# A nanobody against the ribonuclease P protein

The target was the protein component of ribonuclease P from Eubacteriales.

Target sequence: MERLKKNYQYQYVYKNGVSASDKYFTVIAAKSGGGPRFGFSVSKKYGKAVARNRLRRRLKECCRLLSPCIRAGFAFVVIPHAPAEDFSEIKKSLTALFKRHKAWIGEECES

Starting nanobody, numbered sequentially rather than by an antibody scheme: QVQLVESGGGLVQAGGSLRLSCAASGATYSIPVMTWFRQAPGKEREFVAAVNTILGTTTYLPSVKGRFTISRDNAKNTVYLQMSSLKPEDTAVYYCGGSERFSLEPTVEADYWGQGTQVTVSS

Backbone model:
Amino acid sequence: MERLKKNYQYQYVYKNGVSASDKYFTVIAAKSGGGPRFGFSVSKKYGKAVARNRLRRRLKECCRLLSPCIRAGFAFVVIPHAPAEDFSEIKKSLTALFKRHKAWIGEECES
Amino acid sequence: QVQLVESGGGLVQAGGSLRLSCAASGATYSIPVMTWFRQAPGKEREFVAAVNTILGTTTYLPSVKGRFTISRDNAKNTVYLQMSSLKPEDTAVYYCGGSERFSLEPTVEADYWGQGTQVTVSS
Repeated sequence: MERLKKNYQYQYVYKNGVSASDKYFTVIAAKSGGGPRFGFSVSKKYGKAVARNRLRRRLKECCRLLSPCIRAGFAFVVIPHAPAEDFSEIKKSLTALFKRHKAWIGEECES
Repeated sequence: QVQLVESGGGLVQAGGSLRLSCAASGATYSIPVMTWFRQAPGKEREFVAAVNTILGTTTYLPSVKGRFTISRDNAKNTVYLQMSSLKPEDTAVYYCGGSERFSLEPTVEADYWGQGTQVTVSS
């Protein structure tokens, strides 16, 4: 799974991207060569550093799992804005948001 | 079916204050960029202020910076424009707009529009 590592990569997505949101997350998607690439932006308002780091790790793992089903040519930033405790809820939510961006590789990834 | 409804306009003396509200309905979740525009009689619509409802970042027209504050109540799906130190040149119809783009770069375009609320500042 490719990651956004530098601030300018995040700023590119913020400047050029379109968002899709649900109860738990906003996913911003911008067209970008290569990829897919994933960045994670967990605000200090979400909680203390330990809680933010734990959420970041869970989001990374979920996106790693989903990455084979996500189309190349996109860079994404995932922004949590409500508590999401259950990994299956995280996966269901992010899957729906990637589909809304038309970034899902179609039905062969439904299992 | 996103609908934006502005309120809070009215007549106020120069130096006074008003707070405009823009309530969004029909949106399942937050509209990422909410913008206030204004249009004075005989003039083109102009950008006034915008907020990114996800990041909380803001951008202002230079002539209103320091006098106007845009804010958002996520629980109410409502955006506010607090206007202070009002001047007669602030007289206009104020429009709320919503956009699915994520950038705060000033623009006169939006994906969703309110019907406007009149602000009149007398000398």

Nothing here was measured experimentally; all structures and binding effects were computational predictions.

## The CDR1 and CDR3 loops

In round 1, the variant with isoleucine in place of Ser30, in CDR1, was predicted to engage the target more strongly than the starting design did. The starting nanobody could not be placed reliably on the target, whereas the new Ile30 rested against target His81, a loop residue. A larger, nonpolar side chain may have given CDR1 a foothold on that ring. This variant became the incumbent, the best design so far and the basis for further mutations.

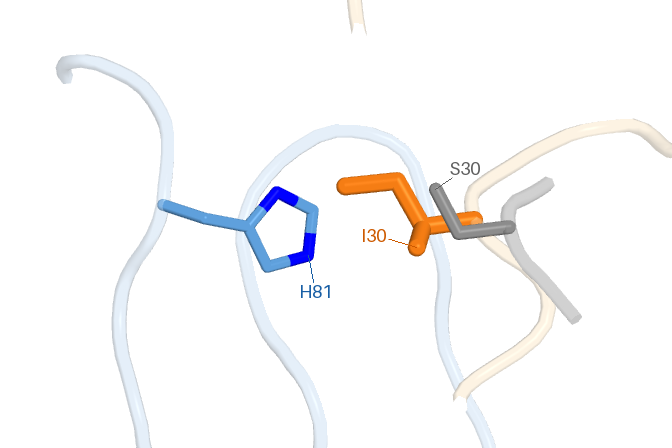
Isoleucine in place of Ser30 beside target His81, with the old side chain gray, the new one orange and the target residue blue. The close-ups each come from a single predicted structure, whose polar contacts are dashed; the text follows the consensus of the predictions, so the two can differ.

In round 2, tryptophan in place of Tyr29 in CDR1, together with glutamate in place of Phe102 in CDR3, was predicted to weaken binding greatly. Tyr29 had lain against target Asp22 and Lys23, while Phe102 had nestled among target Tyr14, Ile28 and Ile79 and shared a backbone hydrogen bond with target Gly17. The variant had no dependable placement and was dropped. A charge in that nonpolar patch was probably costly, although the round did not separate the two mutations.

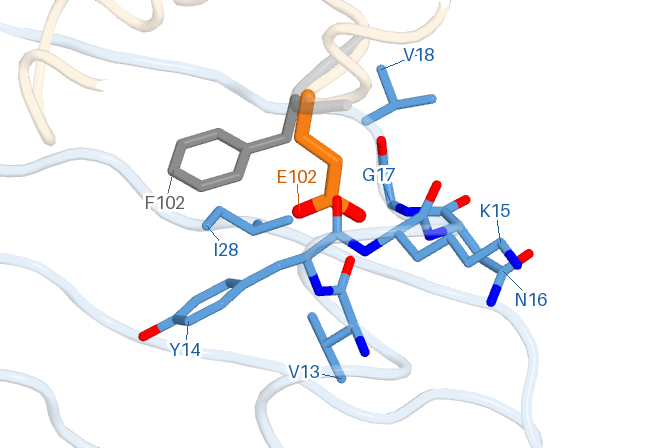
Glutamate in place of Phe102, overlaid on the earlier design's pose, with target Val13 through Val18 and Ile28.

With phenylalanine in place of Tyr29, the modelled complex in round 3 showed impaired binding. The mutation removed only a hydroxyl from the ring beside target Asp22 and Lys23, yet the binder's position became uncertain. A polar tip may have suited those charged neighbours, and tyrosine stayed.

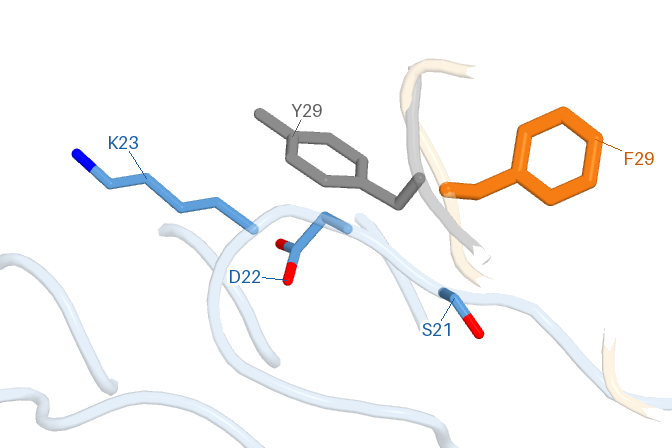
Phenylalanine in place of Tyr29, with target Ser21, Asp22 and Lys23.

Round 4 put glutamine in place of Arg101 in CDR3, and predicted affinity turned out lower. Arginine had only grazed target Gly17, and the variant gave no trustworthy complex to inspect. The contacts did not explain the cost of losing this long, positive side chain, which was retained.

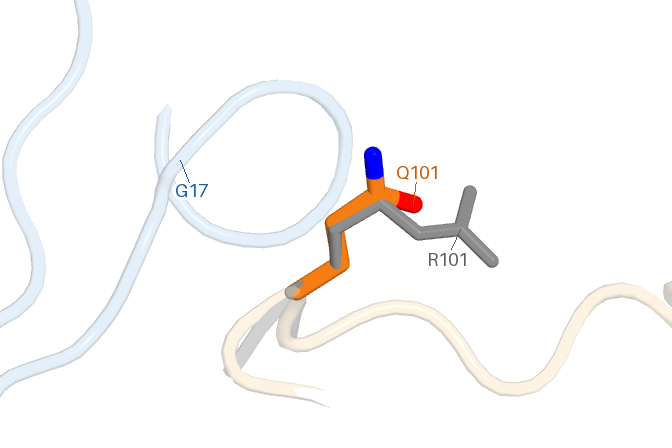
Glutamine in place of Arg101, with target Gly17.

## Along the target strand at Ser19 and Ser21

In round 5, the sequence containing serine in place of Glu100, in CDR3, was predicted to bind more tightly. Both residues made the same hydrogen bonds to target Ser19, including one between the backbones, and binder Phe102 lost its bond to target Gly17. The contacts therefore offered no clear reason for the gain, though shedding a negative charge may have helped. Ser100 joined Ile30 in the incumbent.

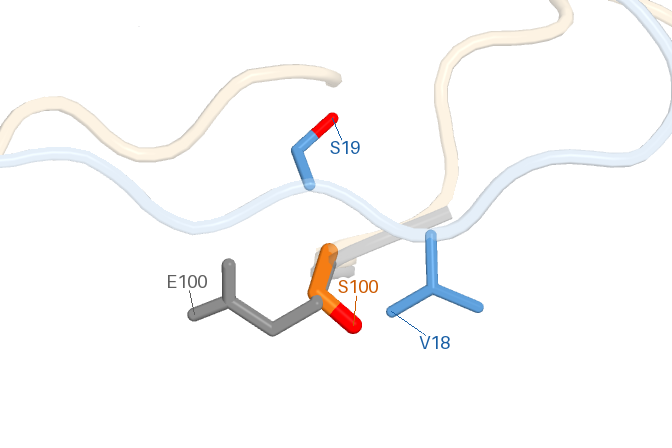
Serine in place of binder Glu100, with target Val18 and Ser19.

The round 6 variant, with asparagine in place of Pro32 in CDR1 and threonine in place of Ser103 in CDR3, was computed to engage the target less strongly than the incumbent did. Asn32 hydrogen-bonded to target Ser19, where proline had simply rested. Ser103 had shared a backbone hydrogen bond with target Tyr14 and leaned on target Lys15, but threonine only brushed those helix residues.

Elsewhere, binder Ser100 lost its backbone pairing with target Ser19, while binder Tyr29 and Leu55 reached target His81 and Tyr14, respectively. The lost backbone bonds may have outweighed the new contacts. Neither mutation was kept.

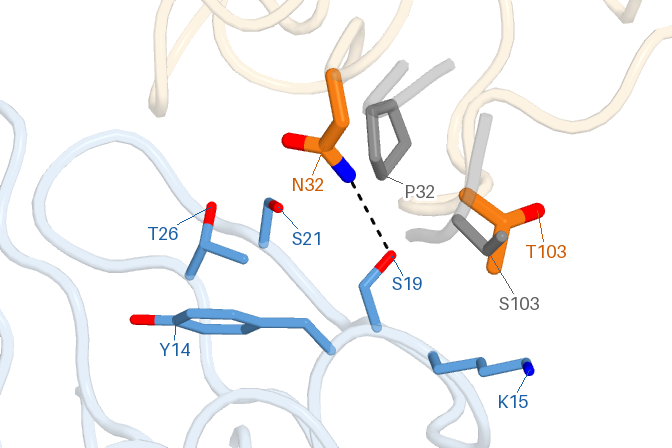
Asparagine in place of Pro32 and threonine in place of Ser103, with target Tyr14, Lys15, Ser19, Ser21 and Thr26.

In round 7, glutamine in place of Tyr29 was predicted to weaken binding. In this incumbent, tyrosine lay against target Ser21. Glutamine preserved that contact and added a hydrogen bond to the same residue's backbone, but binder Pro32 came away from target Ser19. Fixing a flexible side chain in position carries a cost, which the new bond may not have repaid. The incumbent stood.

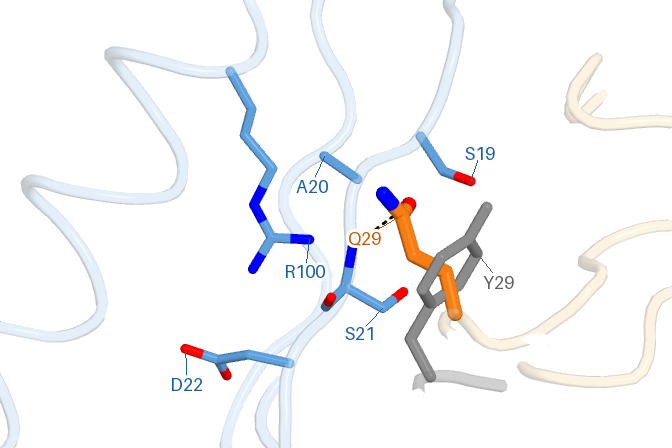
Glutamine in place of Tyr29, with target Ser19, Ala20, Ser21, Asp22 and Arg100.

After round 8 introduced aspartate in place of Ile30 and threonine in place of Ser100, the modelled complex showed impaired binding. Ile30 had by then only skimmed target Ser21 and His81, whereas aspartate formed a salt bridge with Arg100 on a target helix. Binder Thr100 kept the backbone pairing with target Ser19 but lost the additional hydrogen bond there. Binder Tyr29 and Phe102 gained hydrogen bonds to target Ser21 and Gly17, respectively.

These contacts did not readily explain the decline, although a surface salt bridge often earns little because both charges must give up water. Both mutations were discarded.

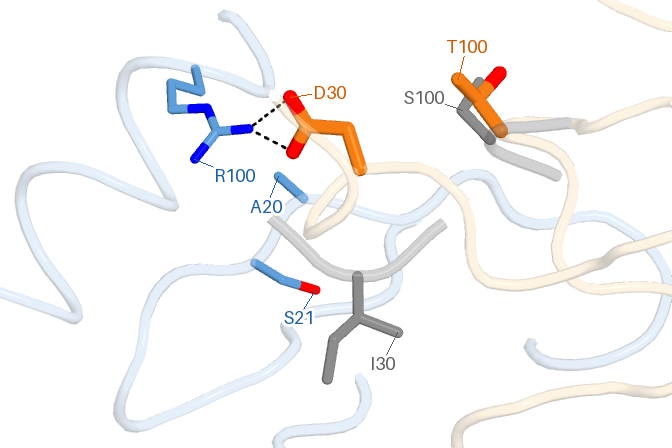
Aspartate in place of Ile30 and threonine in place of Ser100, with the old binder overlaid on the new pose beside target Ala20, Ser21 and Arg100.

## CDR2 and its neighbouring loops

Round 9 combined phenylalanine in place of Leu55, in CDR2, with leucine in place of Ser100, and predicted affinity turned out far higher. Leu55 had found no consistent partner, but Phe55 settled against target Tyr14 and Ile79. Its broad ring plausibly covered nonpolar surface that leucine could not hold. Leu100 made the same hydrogen bonds to target Ser19 as serine had, and binder Phe102 recovered its backbone bond to target Gly17. Both mutations entered the incumbent, though this round alone could not divide the credit.

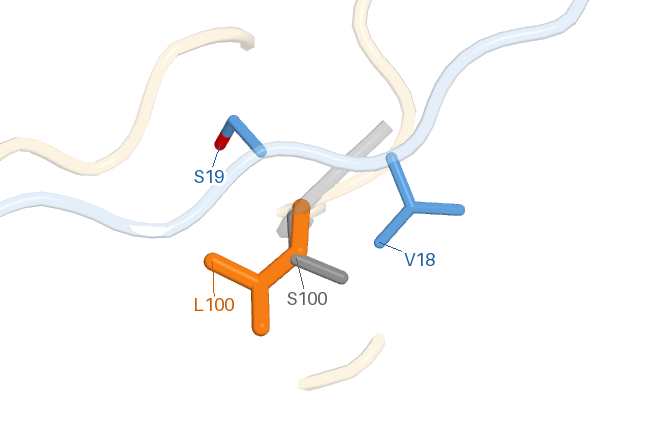
Leucine in place of binder Ser100, with target Val18 and Ser19.

In round 10, the sequence containing alanine in place of Pro32 and lysine in place of Leu100 was predicted to bind far more loosely. Alanine, like proline in this incumbent, made only glancing contact with target Ser19. Lysine kept the backbone pairing with that serine but lost the additional hydrogen bond, and binder Ile30 slipped off target His81. A less rigid CDR1 or an unwelcome charge could have contributed, and neither mutation was carried forward.

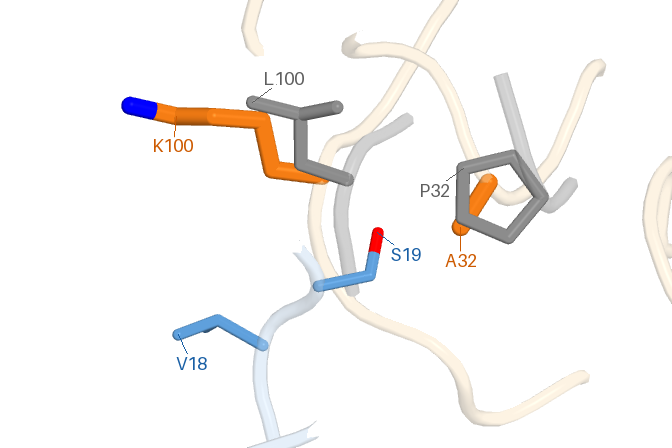
Alanine in place of Pro32 and lysine in place of Leu100, with target Val18 and Ser19.

The round 11 variant, with leucine back in place of Phe55, was computed to engage the target far less strongly than the incumbent did. Position 55 lost its hold on target Tyr14 and Ile79, and binder Phe102 also parted from target Ile79, although binder Ile30 gained a backbone hydrogen bond to target Ser21. Because Leu100 remained, this reversal isolated the value of Phe55, which stayed. The ring seemed both to cover the patch and to support Phe102 beside it.

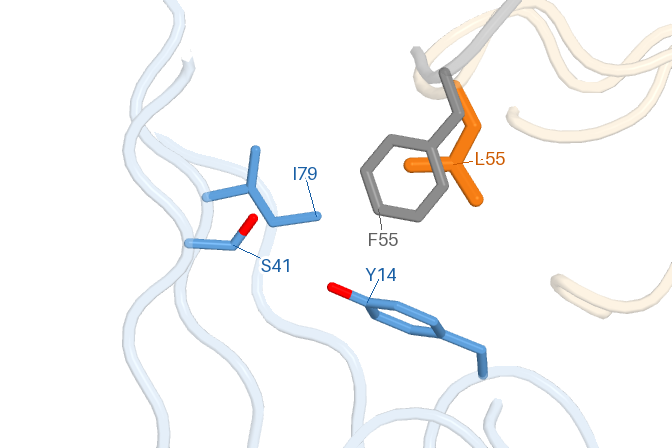
Leucine in place of Phe55, with target Tyr14, Ser41 and Ile79.

In round 12, leucine in place of Tyr29 and glycine in place of Arg101 were together predicted to weaken binding sharply. Tyrosine had rested on target Ser21, and arginine had lightly met target Gly17 and Val18. The variant could not be positioned with confidence and was set aside. Lost polarity in CDR1 or added flexibility in CDR3 might have been responsible.

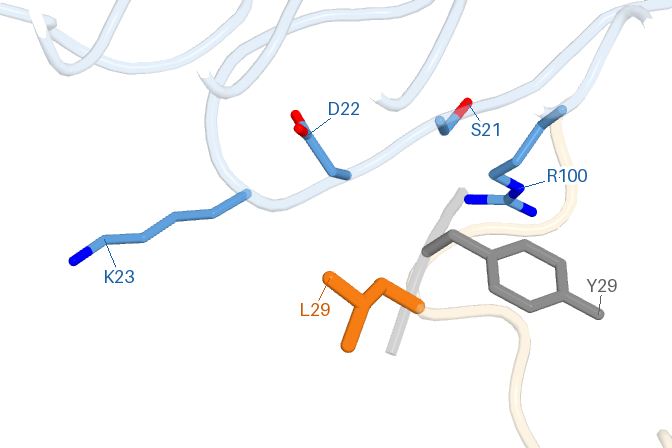
Leucine in place of Tyr29, with target Ser21, Asp22, Lys23 and Arg100.

With leucine in place of Phe102, the modelled complex in round 13 showed severely impaired binding. Phenylalanine had fitted against target Tyr14, Ile28 and Ile79 while its backbone bonded to target Gly17; with leucine, no reliable arrangement emerged. Since leucine is also nonpolar, the site appeared to need the size or flat shape of the ring as well. Phe102 was retained.

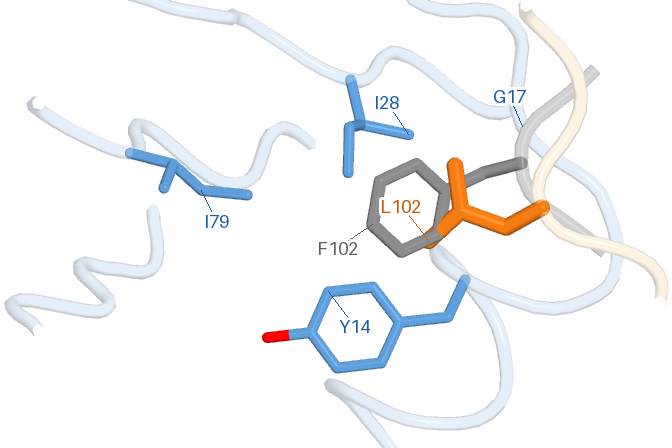
Leucine in place of Phe102, with target Tyr14, Gly17, Ile28 and Ile79.

## The polar residues of the target's strand and helix

Round 14 put threonine in place of Tyr29, and predicted affinity turned out higher. Where tyrosine had leaned on target Ser21, threonine hydrogen-bonded to its backbone. Binder Ile30 now lay against that serine too, while binder Leu100 gave up its additional hydrogen bond to target Ser19.

Glutamine had also bonded to the backbone of target Ser21 and fared worse in an earlier incumbent, so the bond alone was an insufficient explanation. A compact side chain with a hydroxyl may have supplied it cheaply while leaving room for Ile30. Thr29 entered the incumbent.

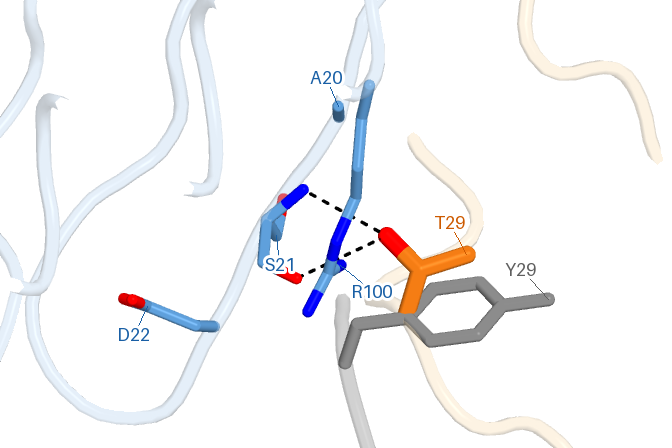
Threonine in place of Tyr29, with target Ala20, Ser21, Asp22 and Arg100.

In round 15, the sequence containing glycine in place of Ser103 was predicted to bind about as tightly as the incumbent. Glycine lost serine's contact with target Lys15 but preserved the backbone hydrogen bond with target Tyr14, and binder Leu100 regained its additional bond to target Ser19. The backbone thus seemed to matter more than the side chain here, consistent with round 6, where Thr103 had lost the bond. With no clear gain, serine stayed.

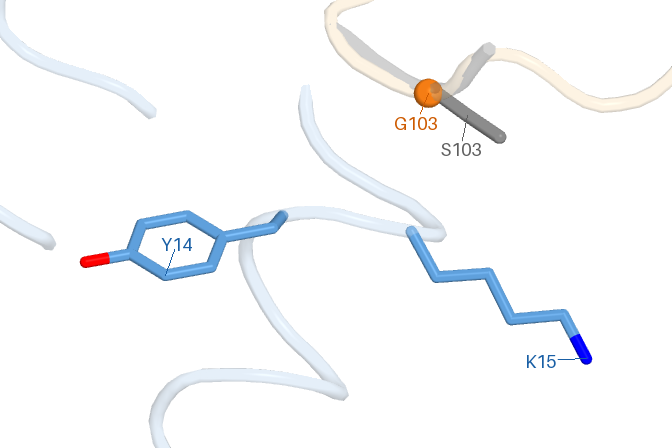
Glycine in place of Ser103, with target Tyr14 and Lys15.

The round 16 variant, with glycine in place of Glu105 in CDR3, was computed to engage the target far less strongly than the incumbent did. Glutamate had lain along target Lys15 and formed a salt bridge with it. Glycine made no lasting contact, and binder Pro32 also drew away from target Ser19. Losing the charge pair was the likeliest cause, perhaps compounded by a looser loop, and Glu105 was kept.

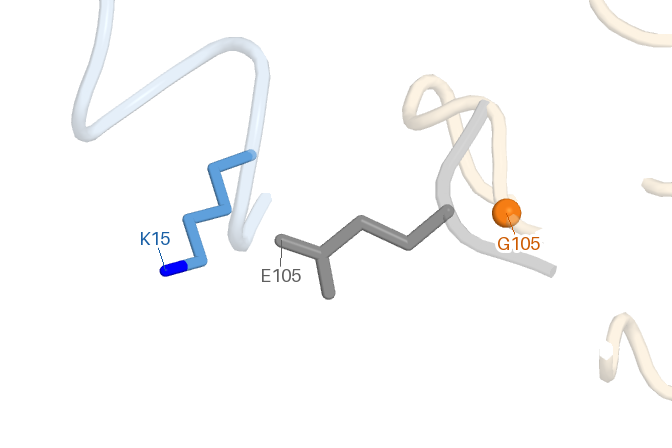
Glycine in place of Glu105, with target Lys15.

In round 17, leucine in place of Pro32 was predicted to weaken binding greatly. Proline had sat against target Ser19, whereas the variant's placement was unreliable. Proline's ring restricts the backbone and may have held CDR1 in shape, an inference that also fitted the paired mutations involving asparagine and alanine. The incumbent was unchanged.

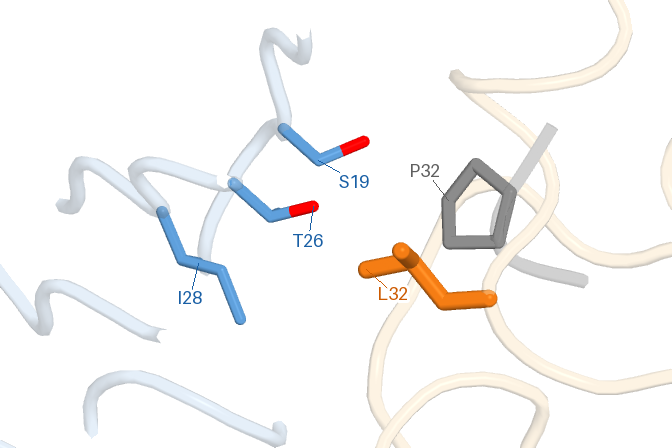
Leucine in place of Pro32, with target Ser19, Thr26 and Ile28.

## The interface as a whole

The best design overall came from round 14. It carried threonine in place of Tyr29, isoleucine in place of Ser30, phenylalanine in place of Leu55 and leucine in place of Glu100. Its predicted binding was far better than the starting design's, and its interface was modelled with confidence.

Final sequence: QVQLVESGGGLVQAGGSLRLSCAASGATTIIPVMTWFRQAPGKEREFVAAVNTIFGTTTYLPSVKGRFTISRDNAKNTVYLQMSSLKPEDTAVYYCGGSLRFSLEPTVEADYWGQGTQVTVSS

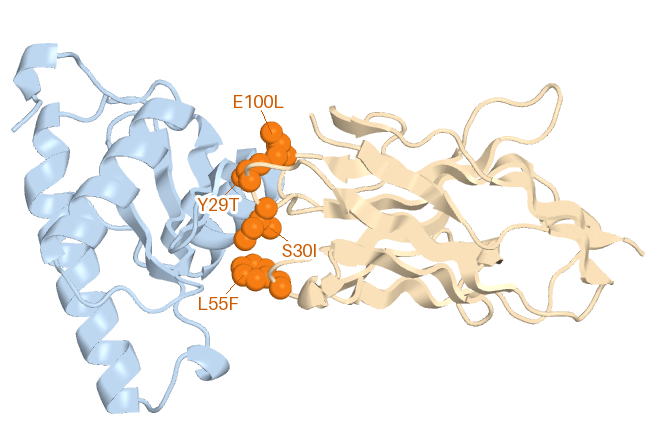
The whole final complex, with the target pale blue, the binder pale orange and the side chains that differ from the start as orange spheres.

The predictions favored aromatic rings at binder positions 55 and 102, covering the target patch formed by Tyr14, Ile28 and Ile79. Binder Ile54 lay alongside, against target Thr26 and Ile79, but was never varied. They also favored an acidic side chain at binder position 105 opposite target Lys15. In CDR1, the preferred residues were a compact, hydrogen-bonding threonine at 29, a nonpolar isoleucine at 30 and a rigid proline at 32.

Binder positions 100, 102 and 103 paired backbone to backbone with target Ser19, Gly17 and Tyr14, respectively. Position 100 appeared to suit an uncharged residue, although leucine's own contribution was never isolated, and position 103 accepted the small serine or glycine.

The predictions argued against trading either ring for leucine, removing Glu105, or replacing Pro32 or Arg101, despite the arginine's scant contact. They also cautioned against judging a mutation by a new hydrogen bond or salt bridge alone, since several variants gained one and still fell behind the incumbent.